Fitting a minibinder to a DUF433 protein

A tyrosine sits between an alanine and a proline on this target, with an aspartate at each end of the trio. The target is a bacterial DUF433 domain-containing protein, and the site also takes in neighboring helices and a loop bearing an arginine. All structures and binding effects described here come from computation, and none has been measured.

The target sequence is: MTIPRELQNILSSDPDVMGGAICFTDTRIPVDILLDNVAAGTDWDEFYDAYPDLTPEMVKPVLQWENRQARRAMGLELVH

The 74-residue binder starts as: MSEHLERILREVAIQYFGKDEEILERVMEVIREIVDKLSPREIALLLKEAFETAETNEERYERFKELVREKLAQ

In silico complex, binder last:
Amino acid sequence: MTIPRELQNILSSDPDVMGGAICFTDTRIPVDILLDNVAAGTDWDEFYDAYPDLTPEMVKPVLQWENRQARRAMGLELVH
Amino acid sequence: MSEHLERILREVAIQYFGKDEEILERVMEVIREIVDKLSPREIALLLKEAFETAETNEERYERFKELVREKLAQ
Repeated sequence: MTIPRELQNILSSDPDVMGGAICFTDTRIPVDILLDNVAAGTDWDEFYDAYPDLTPEMVKPVLQWENRQARRAMGLELVH
Repeated sequence: MSEHLERILREVAIQYFGKDEEILERVMEVIREIVDKLSPREIALLLKEAFETAETNEERYERFKELVREKLAQ
């Protein structure tokens, strides 16, 4: 179970919630839900309407972290 | 209901009922009948309340139907 240090205020795991899946803190929303919706191409208004416990303040840091990982993996953080 | 909205609402239902396909199909049948009457936000909140006020998937499904009837009567 590995929650990135910079996301530990936003994501957590509780064995009594969703079988211990990594969820947004104080919700039953696994972070996988966000990632799957991004991959599928979602309408953000519909997404936030269906998940009223989520806010852009919670979602944006996860997306930014994901972007940084992808850039590191592909070497896109290097100028030149 | 669009394919995209159906996918999202099924994800919301899985949040509360798990991947129990039999219950999920029954829940989705109810959702399809009411999507023109209640917003996705309202549906999500009723699913959440059903989860919080009952214990088994069968009880939560019956509770969800009860909550839907009460909401539509308002």

The binder presents its first and third helices. From the first, His4, Arg7 and Glu11 make hydrogen bonds, Val12 rests on the target's Ala50 and Tyr51, and Gln15 and Tyr16 meet the target's Arg28. The third lies along the target's Asp49, Pro52 and Asp53 and also reaches Arg28. Every change is made in the binder, and each round is compared with the baseline, the best design up to that point.

What happens with R41A and F51L? The pair is computed to be unfavorable. In the baseline's third helix, Arg41 lies against the target's Asp49 and Pro52, with a backbone hydrogen bond to Asp49, while Phe51 leans on the target's Arg28. The variant has no reliable docked structure. Both replacements are smaller, so lost packing is a plausible cause.

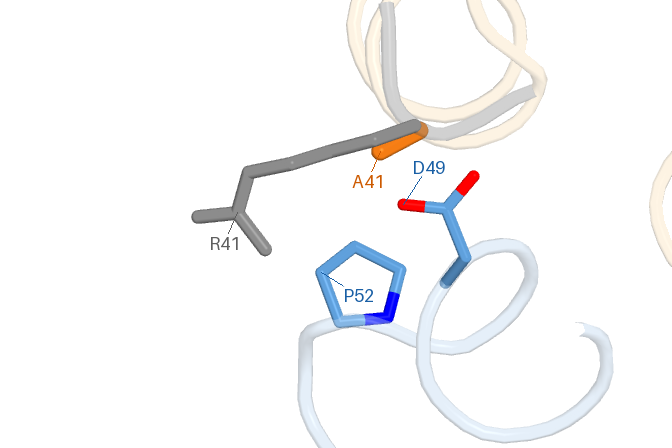
R41A near the target's Asp49 and Pro52, with the variant overlaid on the earlier pose, the old side chain gray, the new one orange and target residues blue. Here and below, any dashes link polar atoms that lie close in one sampled model; the description keeps to bonds found in a majority of the models.

How do R7L and K48F fare? This variant is less likely to bind, by the model. The binder's Arg7 hydrogen-bonds to the target's Asn37, and its Lys48 forms a salt bridge with the target's Asp53. Leucine and phenylalanine side chains can make neither interaction, which may be why no convincing pose emerges.

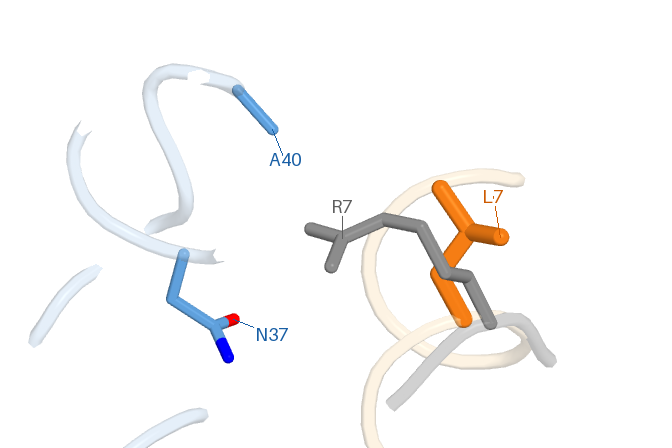
R7L with the target's Asn37 and Ala40.

What comes of P40R with A44W? The computed effect is unfavorable. In the third helix, Pro40 only grazes the target's Asp49, and Ala44 just reaches the target's Ala50 and Pro52. With the larger residues, the binder's placement becomes uncertain. Tryptophan may need more room than there is, but its effect cannot be separated from the arginine's.

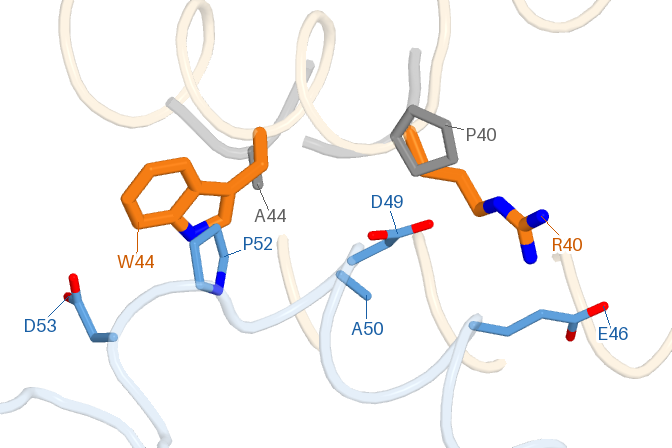
A44W and P40R with the target's Glu46, Asp49, Ala50, Pro52 and Asp53.

And Q15R with A44S? By the model, the binder becomes less likely to bind. Its Gln15 lies against the target's Arg28 and hydrogen-bonds to that residue's backbone. An arginine here would bring like charges together, while serine at 44 adds a hydroxyl near nonpolar target residues. Either could matter, and there is no dependable pose to judge from.

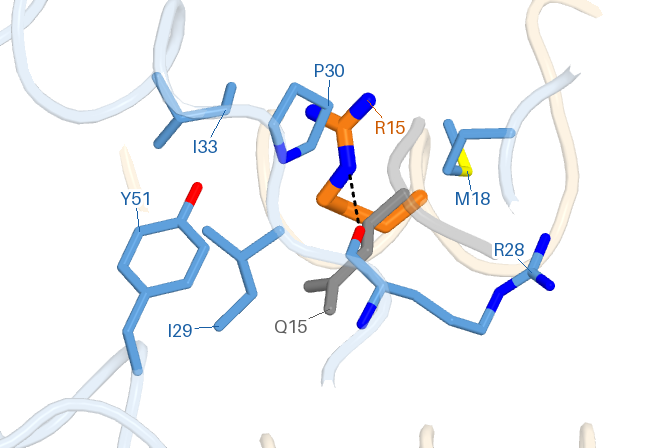
Q15R among target residues including Arg28, Ile33 and Tyr51.

What do E11D and P40Y do? Together they are computed to be favorable, and the variant becomes the baseline. The shorter Asp11 still touches the target's Ile33 but gives up Glu11's hydrogen bonds to Asn37 and Tyr51. Tyr40, where proline had little reach, lies against the target's Glu46 and Asp49 and hydrogen-bonds to Glu46.

Elsewhere, the binder's Ile8 gains packing on the target's Glu46, and its Gln15 on the target's Tyr51. Hydrogen bonds from the binder's Arg7 to Asn37 and from its Arg41 to Asp49 disappear. The added packing may outweigh those losses, although neither change can take the credit alone.

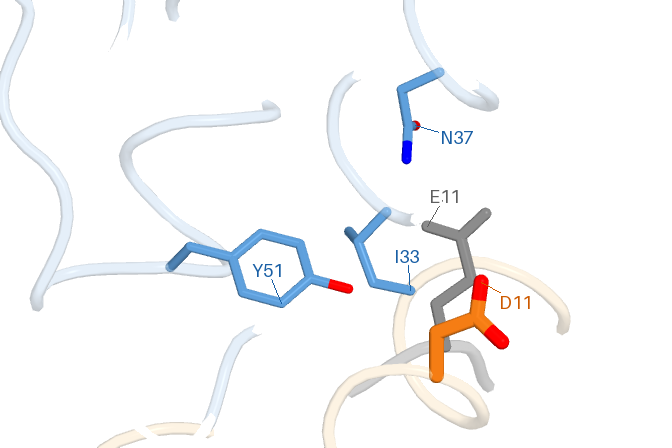
E11D with the target's Ile33, Asn37 and Tyr51.

Where do L5Q and K19Y lead? The result is much more likely to bind, by the model, and both changes carry forward into a new baseline. Neither position 5, in the first helix, nor position 19, in a loop, keeps steady contact with the target before or after. Yet the binder's Tyr40 now also covers the target's Ala50, and its Arg41 gains backbone hydrogen bonding with the target's Asp49. A shift in how the helices sit is possible, but the contacts do not show how these changes act.

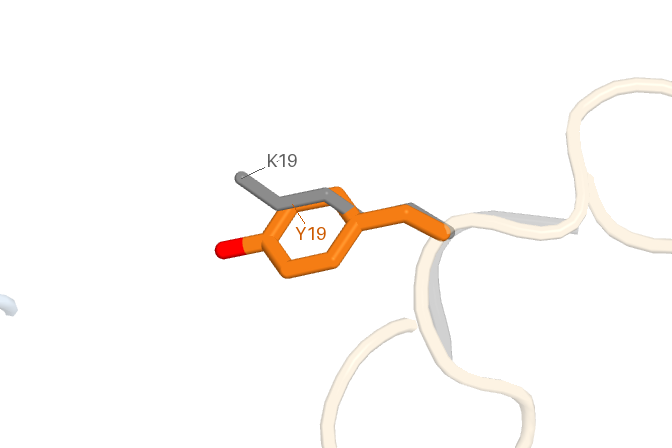
K19Y, with no target residue close enough to be drawn.

What is the effect of I8V and D11L? It is computed to be strongly unfavorable. In the first helix, Ile8 rests on the target's Glu46 and Asp11 on the target's Ile33. Val8 merely brushes Glu46, Ala50 and Tyr51, and Leu11, though hydrophobic, only skims Ile33 and Tyr51. The binder's Tyr40 regains a hydrogen bond to Glu46, which apparently cannot offset the looser fit.

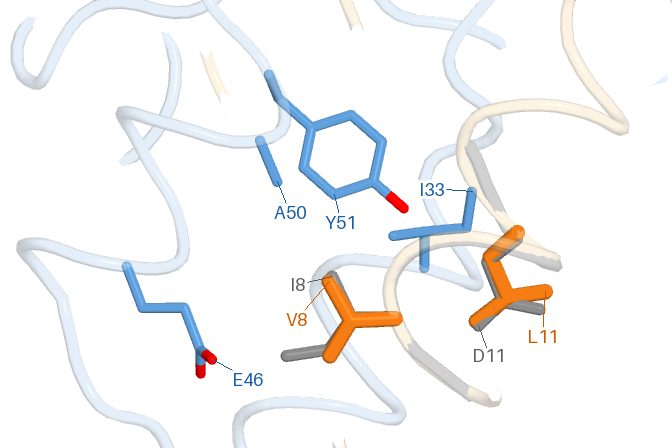
I8V and D11L with the target's Ile33, Glu46, Ala50 and Tyr51.

How does the binder respond to R7H and V12Y? It is far less likely to bind, by the model. Its Arg7 by now makes only marginal contact with the target's Asn37, whereas its Val12 sits against the target's Ala50 and Tyr51. The variant cannot be placed with confidence. A tyrosine ring crowding the space that valine fills is one reasonable explanation.

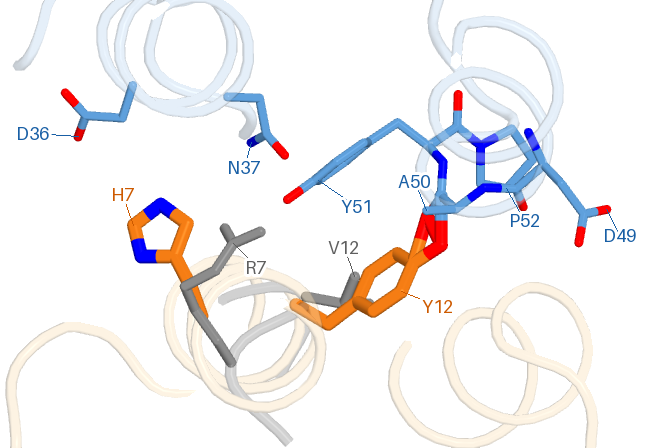
V12Y and R7H with target residues including Asn37, Ala50 and Tyr51.

What about H4K alongside V12Y? This pairing is also computed to be very unfavorable. The binder's His4 both touches and hydrogen-bonds to the target's Glu46. Lysine could in principle pair with that acid, but no trustworthy pose appears. Two large setbacks sharing Tyr12 cast suspicion on it, though it has not been tested alone.

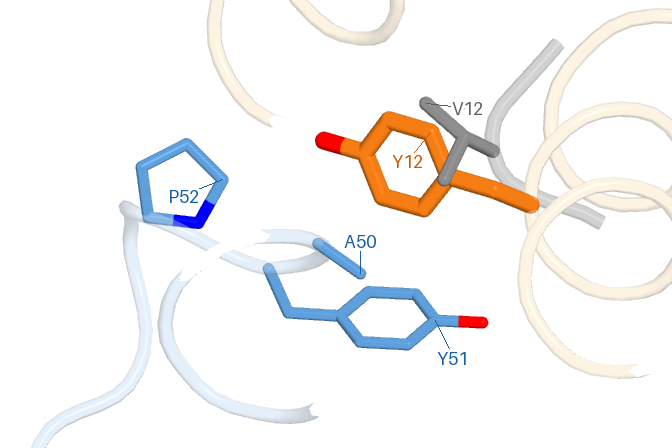
V12Y with the target's Ala50, Tyr51 and Pro52.

What follows from H4N and D11Y? The design is much less likely to bind, by the model. Asn4 loses histidine's hydrogen bond and only grazes the target's Thr42 and Glu46. Tyr11 keeps the contact with the target's Ile33 and adds packing and a hydrogen bond with Asp36. The binder's Arg7 also hydrogen-bonds to the target's Asn37 and Thr42 and touches its Ala40. These gains may count for less than the weakened hold on Glu46.

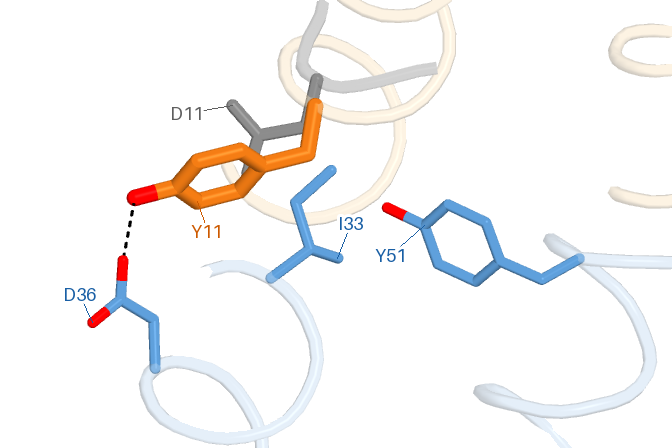
D11Y with the target's Ile33, Asp36 and Tyr51.

How do Y40Q and R41K compare with the baseline? They are computed to be unfavorable. The binder's Tyr40 spans the target's Glu46, Asp49 and Ala50, while Gln40 packs against Ala50 alone and hydrogen-bonds to the backbone of Glu46. Lys41 still touches Asp49 but lacks the backbone hydrogen bonding seen with arginine. Both positions thus seem to hold this target helix less fully.

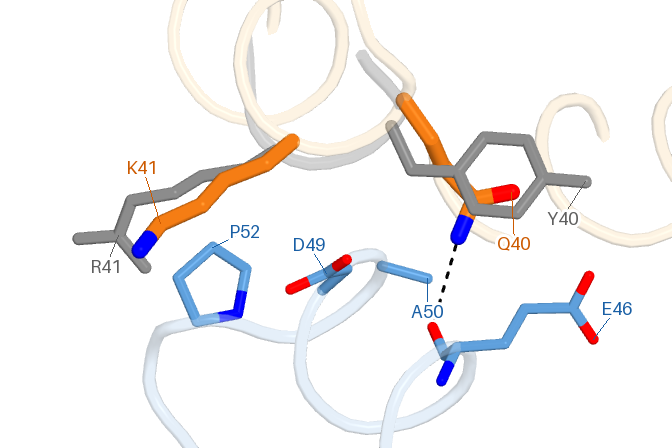
Y40Q and R41K with the target's Glu46, Asp49, Ala50 and Pro52.

What do I14L and F51E bring? The computed outcome is sharply unfavorable. In the first helix, Leu14 settles against the target's Met18, which isoleucine hardly reached. In the third, Glu51 all but loses phenylalanine's contact with the target's Arg28, and no salt bridge forms despite the opposite charges. This suggests that a broad ring suits that arginine better than an acid does.

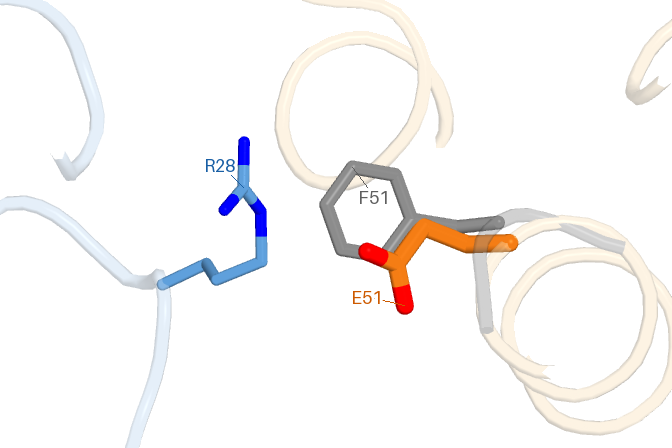
F51E with the target's Arg28.

What happens when R7K joins R41K? By the model, the variant is about as likely to bind as the baseline, which stays in place. Lys7 drops arginine's faint contact with the target's Asn37. Lys41 keeps the backbone-to-backbone hydrogen bond with the target's Asp49 and rests on Asp49 and Pro52. Lysine therefore looks tolerable at 41, hinting that glutamine at 40 was the costlier part of the earlier pairing.

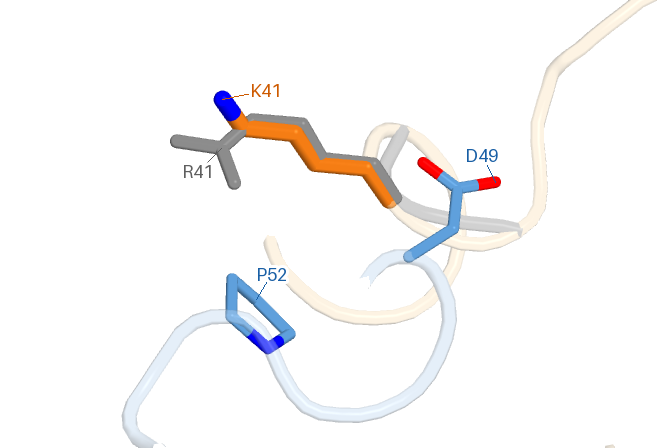
R41K with the target's Asp49 and Pro52.

And Y40K with R41W? These changes leave the binder far less likely to bind, by the model. Lys40 touches the same target residues as tyrosine, Glu46, Asp49 and Ala50, and adds a salt bridge to Glu46. Trp41 preserves the backbone-to-backbone bond with Asp49 and lies against Asp49 and Pro52. The contacts do not account for so large a drop.

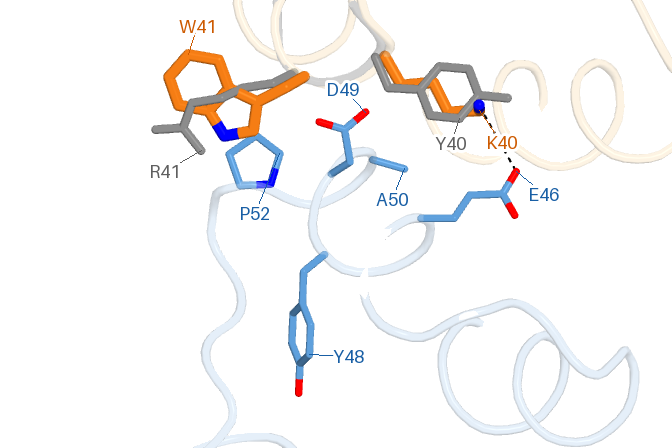
Y40K and R41W with target residues including Glu46, Asp49, Ala50 and Pro52.

How does Y40F with L45V turn out? It is computed to be highly unfavorable. Phe40, lacking the hydroxyl, stays on the target's Glu46 and Ala50 but leaves Asp49, and the shorter Val45 no longer reaches the target's Pro52. The binder's Ala44 also loses its packing on Pro52, as does its His4 on Glu46. A new salt bridge from the binder's Arg41 to Asp49 does not seem to repay this thinner coverage.

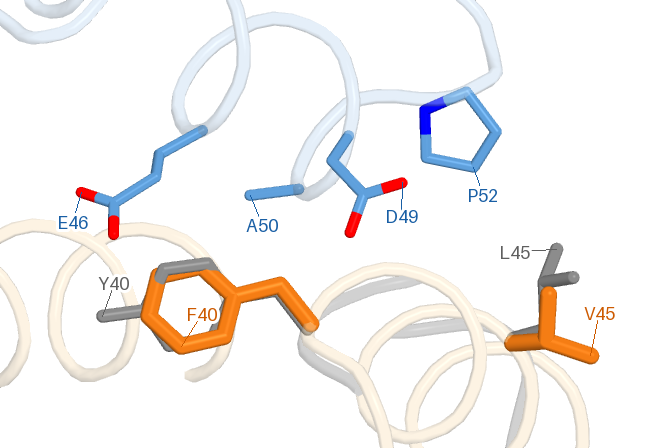
Y40F and L45V with the target's Glu46, Asp49, Ala50 and Pro52.

What results from D11Y and Y40N? The model rates this variant as much less likely to bind. A large ring replaces the short Asp11 beside the target's Ile33, and a small amide replaces the ring spanning the target's Glu46, Asp49 and Ala50. No pose is reliable, so crowding at one position and lost coverage at the other remain conjectures.

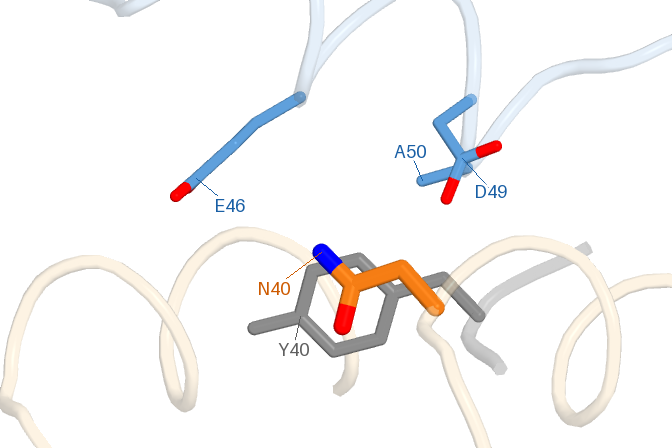
Y40N with the target's Glu46, Asp49 and Ala50.

What do Y16L and R41S produce? Their computed effect is heavily unfavorable. In the baseline, the binder's Tyr16 lies against the target's Arg28, and its Arg41 runs along the target's Asp49. The variant has no well-defined placement, perhaps because it removes both a ring and a long side chain from the interface.

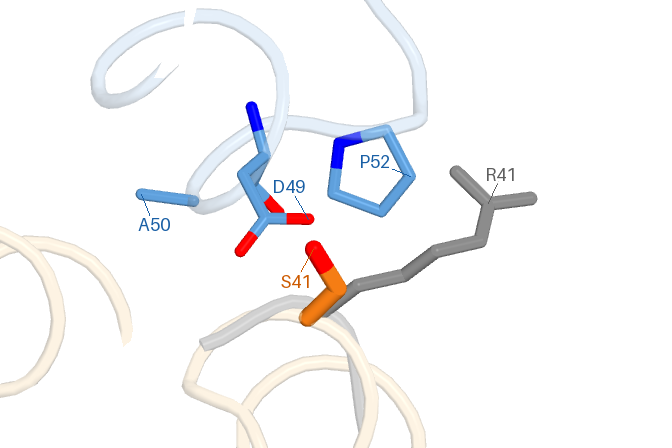
R41S near the target's Asp49, Ala50 and Pro52, with the variant overlaid on the earlier pose.

The best design overall carries L5Q, E11D, K19Y and P40Y. By the model, it is far more likely to bind than the starting design, and its interface is predicted with confidence.

Its sequence is: MSEHQERILRDVAIQYFGYDEEILERVMEVIREIVDKLSYREIALLLKEAFETAETNEERYERFKELVREKLAQ

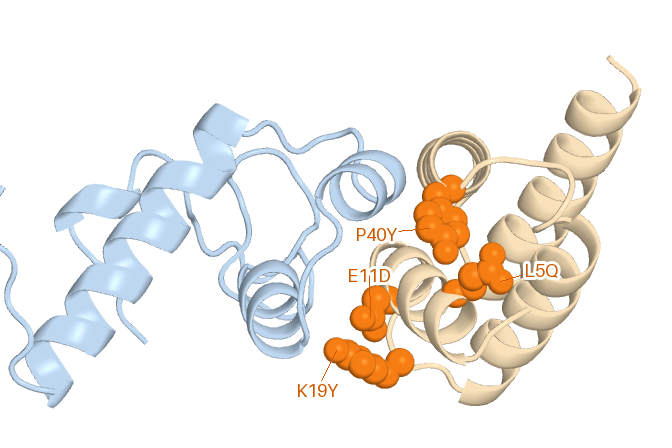
The whole final complex, with the target pale blue, the binder pale orange and side chains that differ from the start as orange spheres.

So what does this target want from a binder? Since every round pairs two changes, preferences at single positions are inferences. The predictions favor close coverage of the target from Glu46 to Asp53. That means the binder's His4 and Ile8 on Glu46, a compact Val12 on Ala50 and Tyr51, and Tyr40 across Glu46, Asp49 and Ala50. Binder position 41 suits arginine or lysine, with backbone bonding to Asp49. A small Ala44 and a full-length Leu45 cover Pro52, and Lys48 pairs with Asp53.

Around the target's Arg28, the predictions favor a neutral Gln15 and the rings of Tyr16 and Phe51 on the binder, with a short Asp11 beside the target's Ile33. The binder's Gln5 and Tyr19 are worth keeping together despite having no steady target contact.

The predictions weigh against bulk at binder positions 11, 12 and 44, shorter side chains at 8, 41 and 45, and giving up the rings at 16, 40 and 51. They also give little reason to trade packing for an extra hydrogen bond or salt bridge.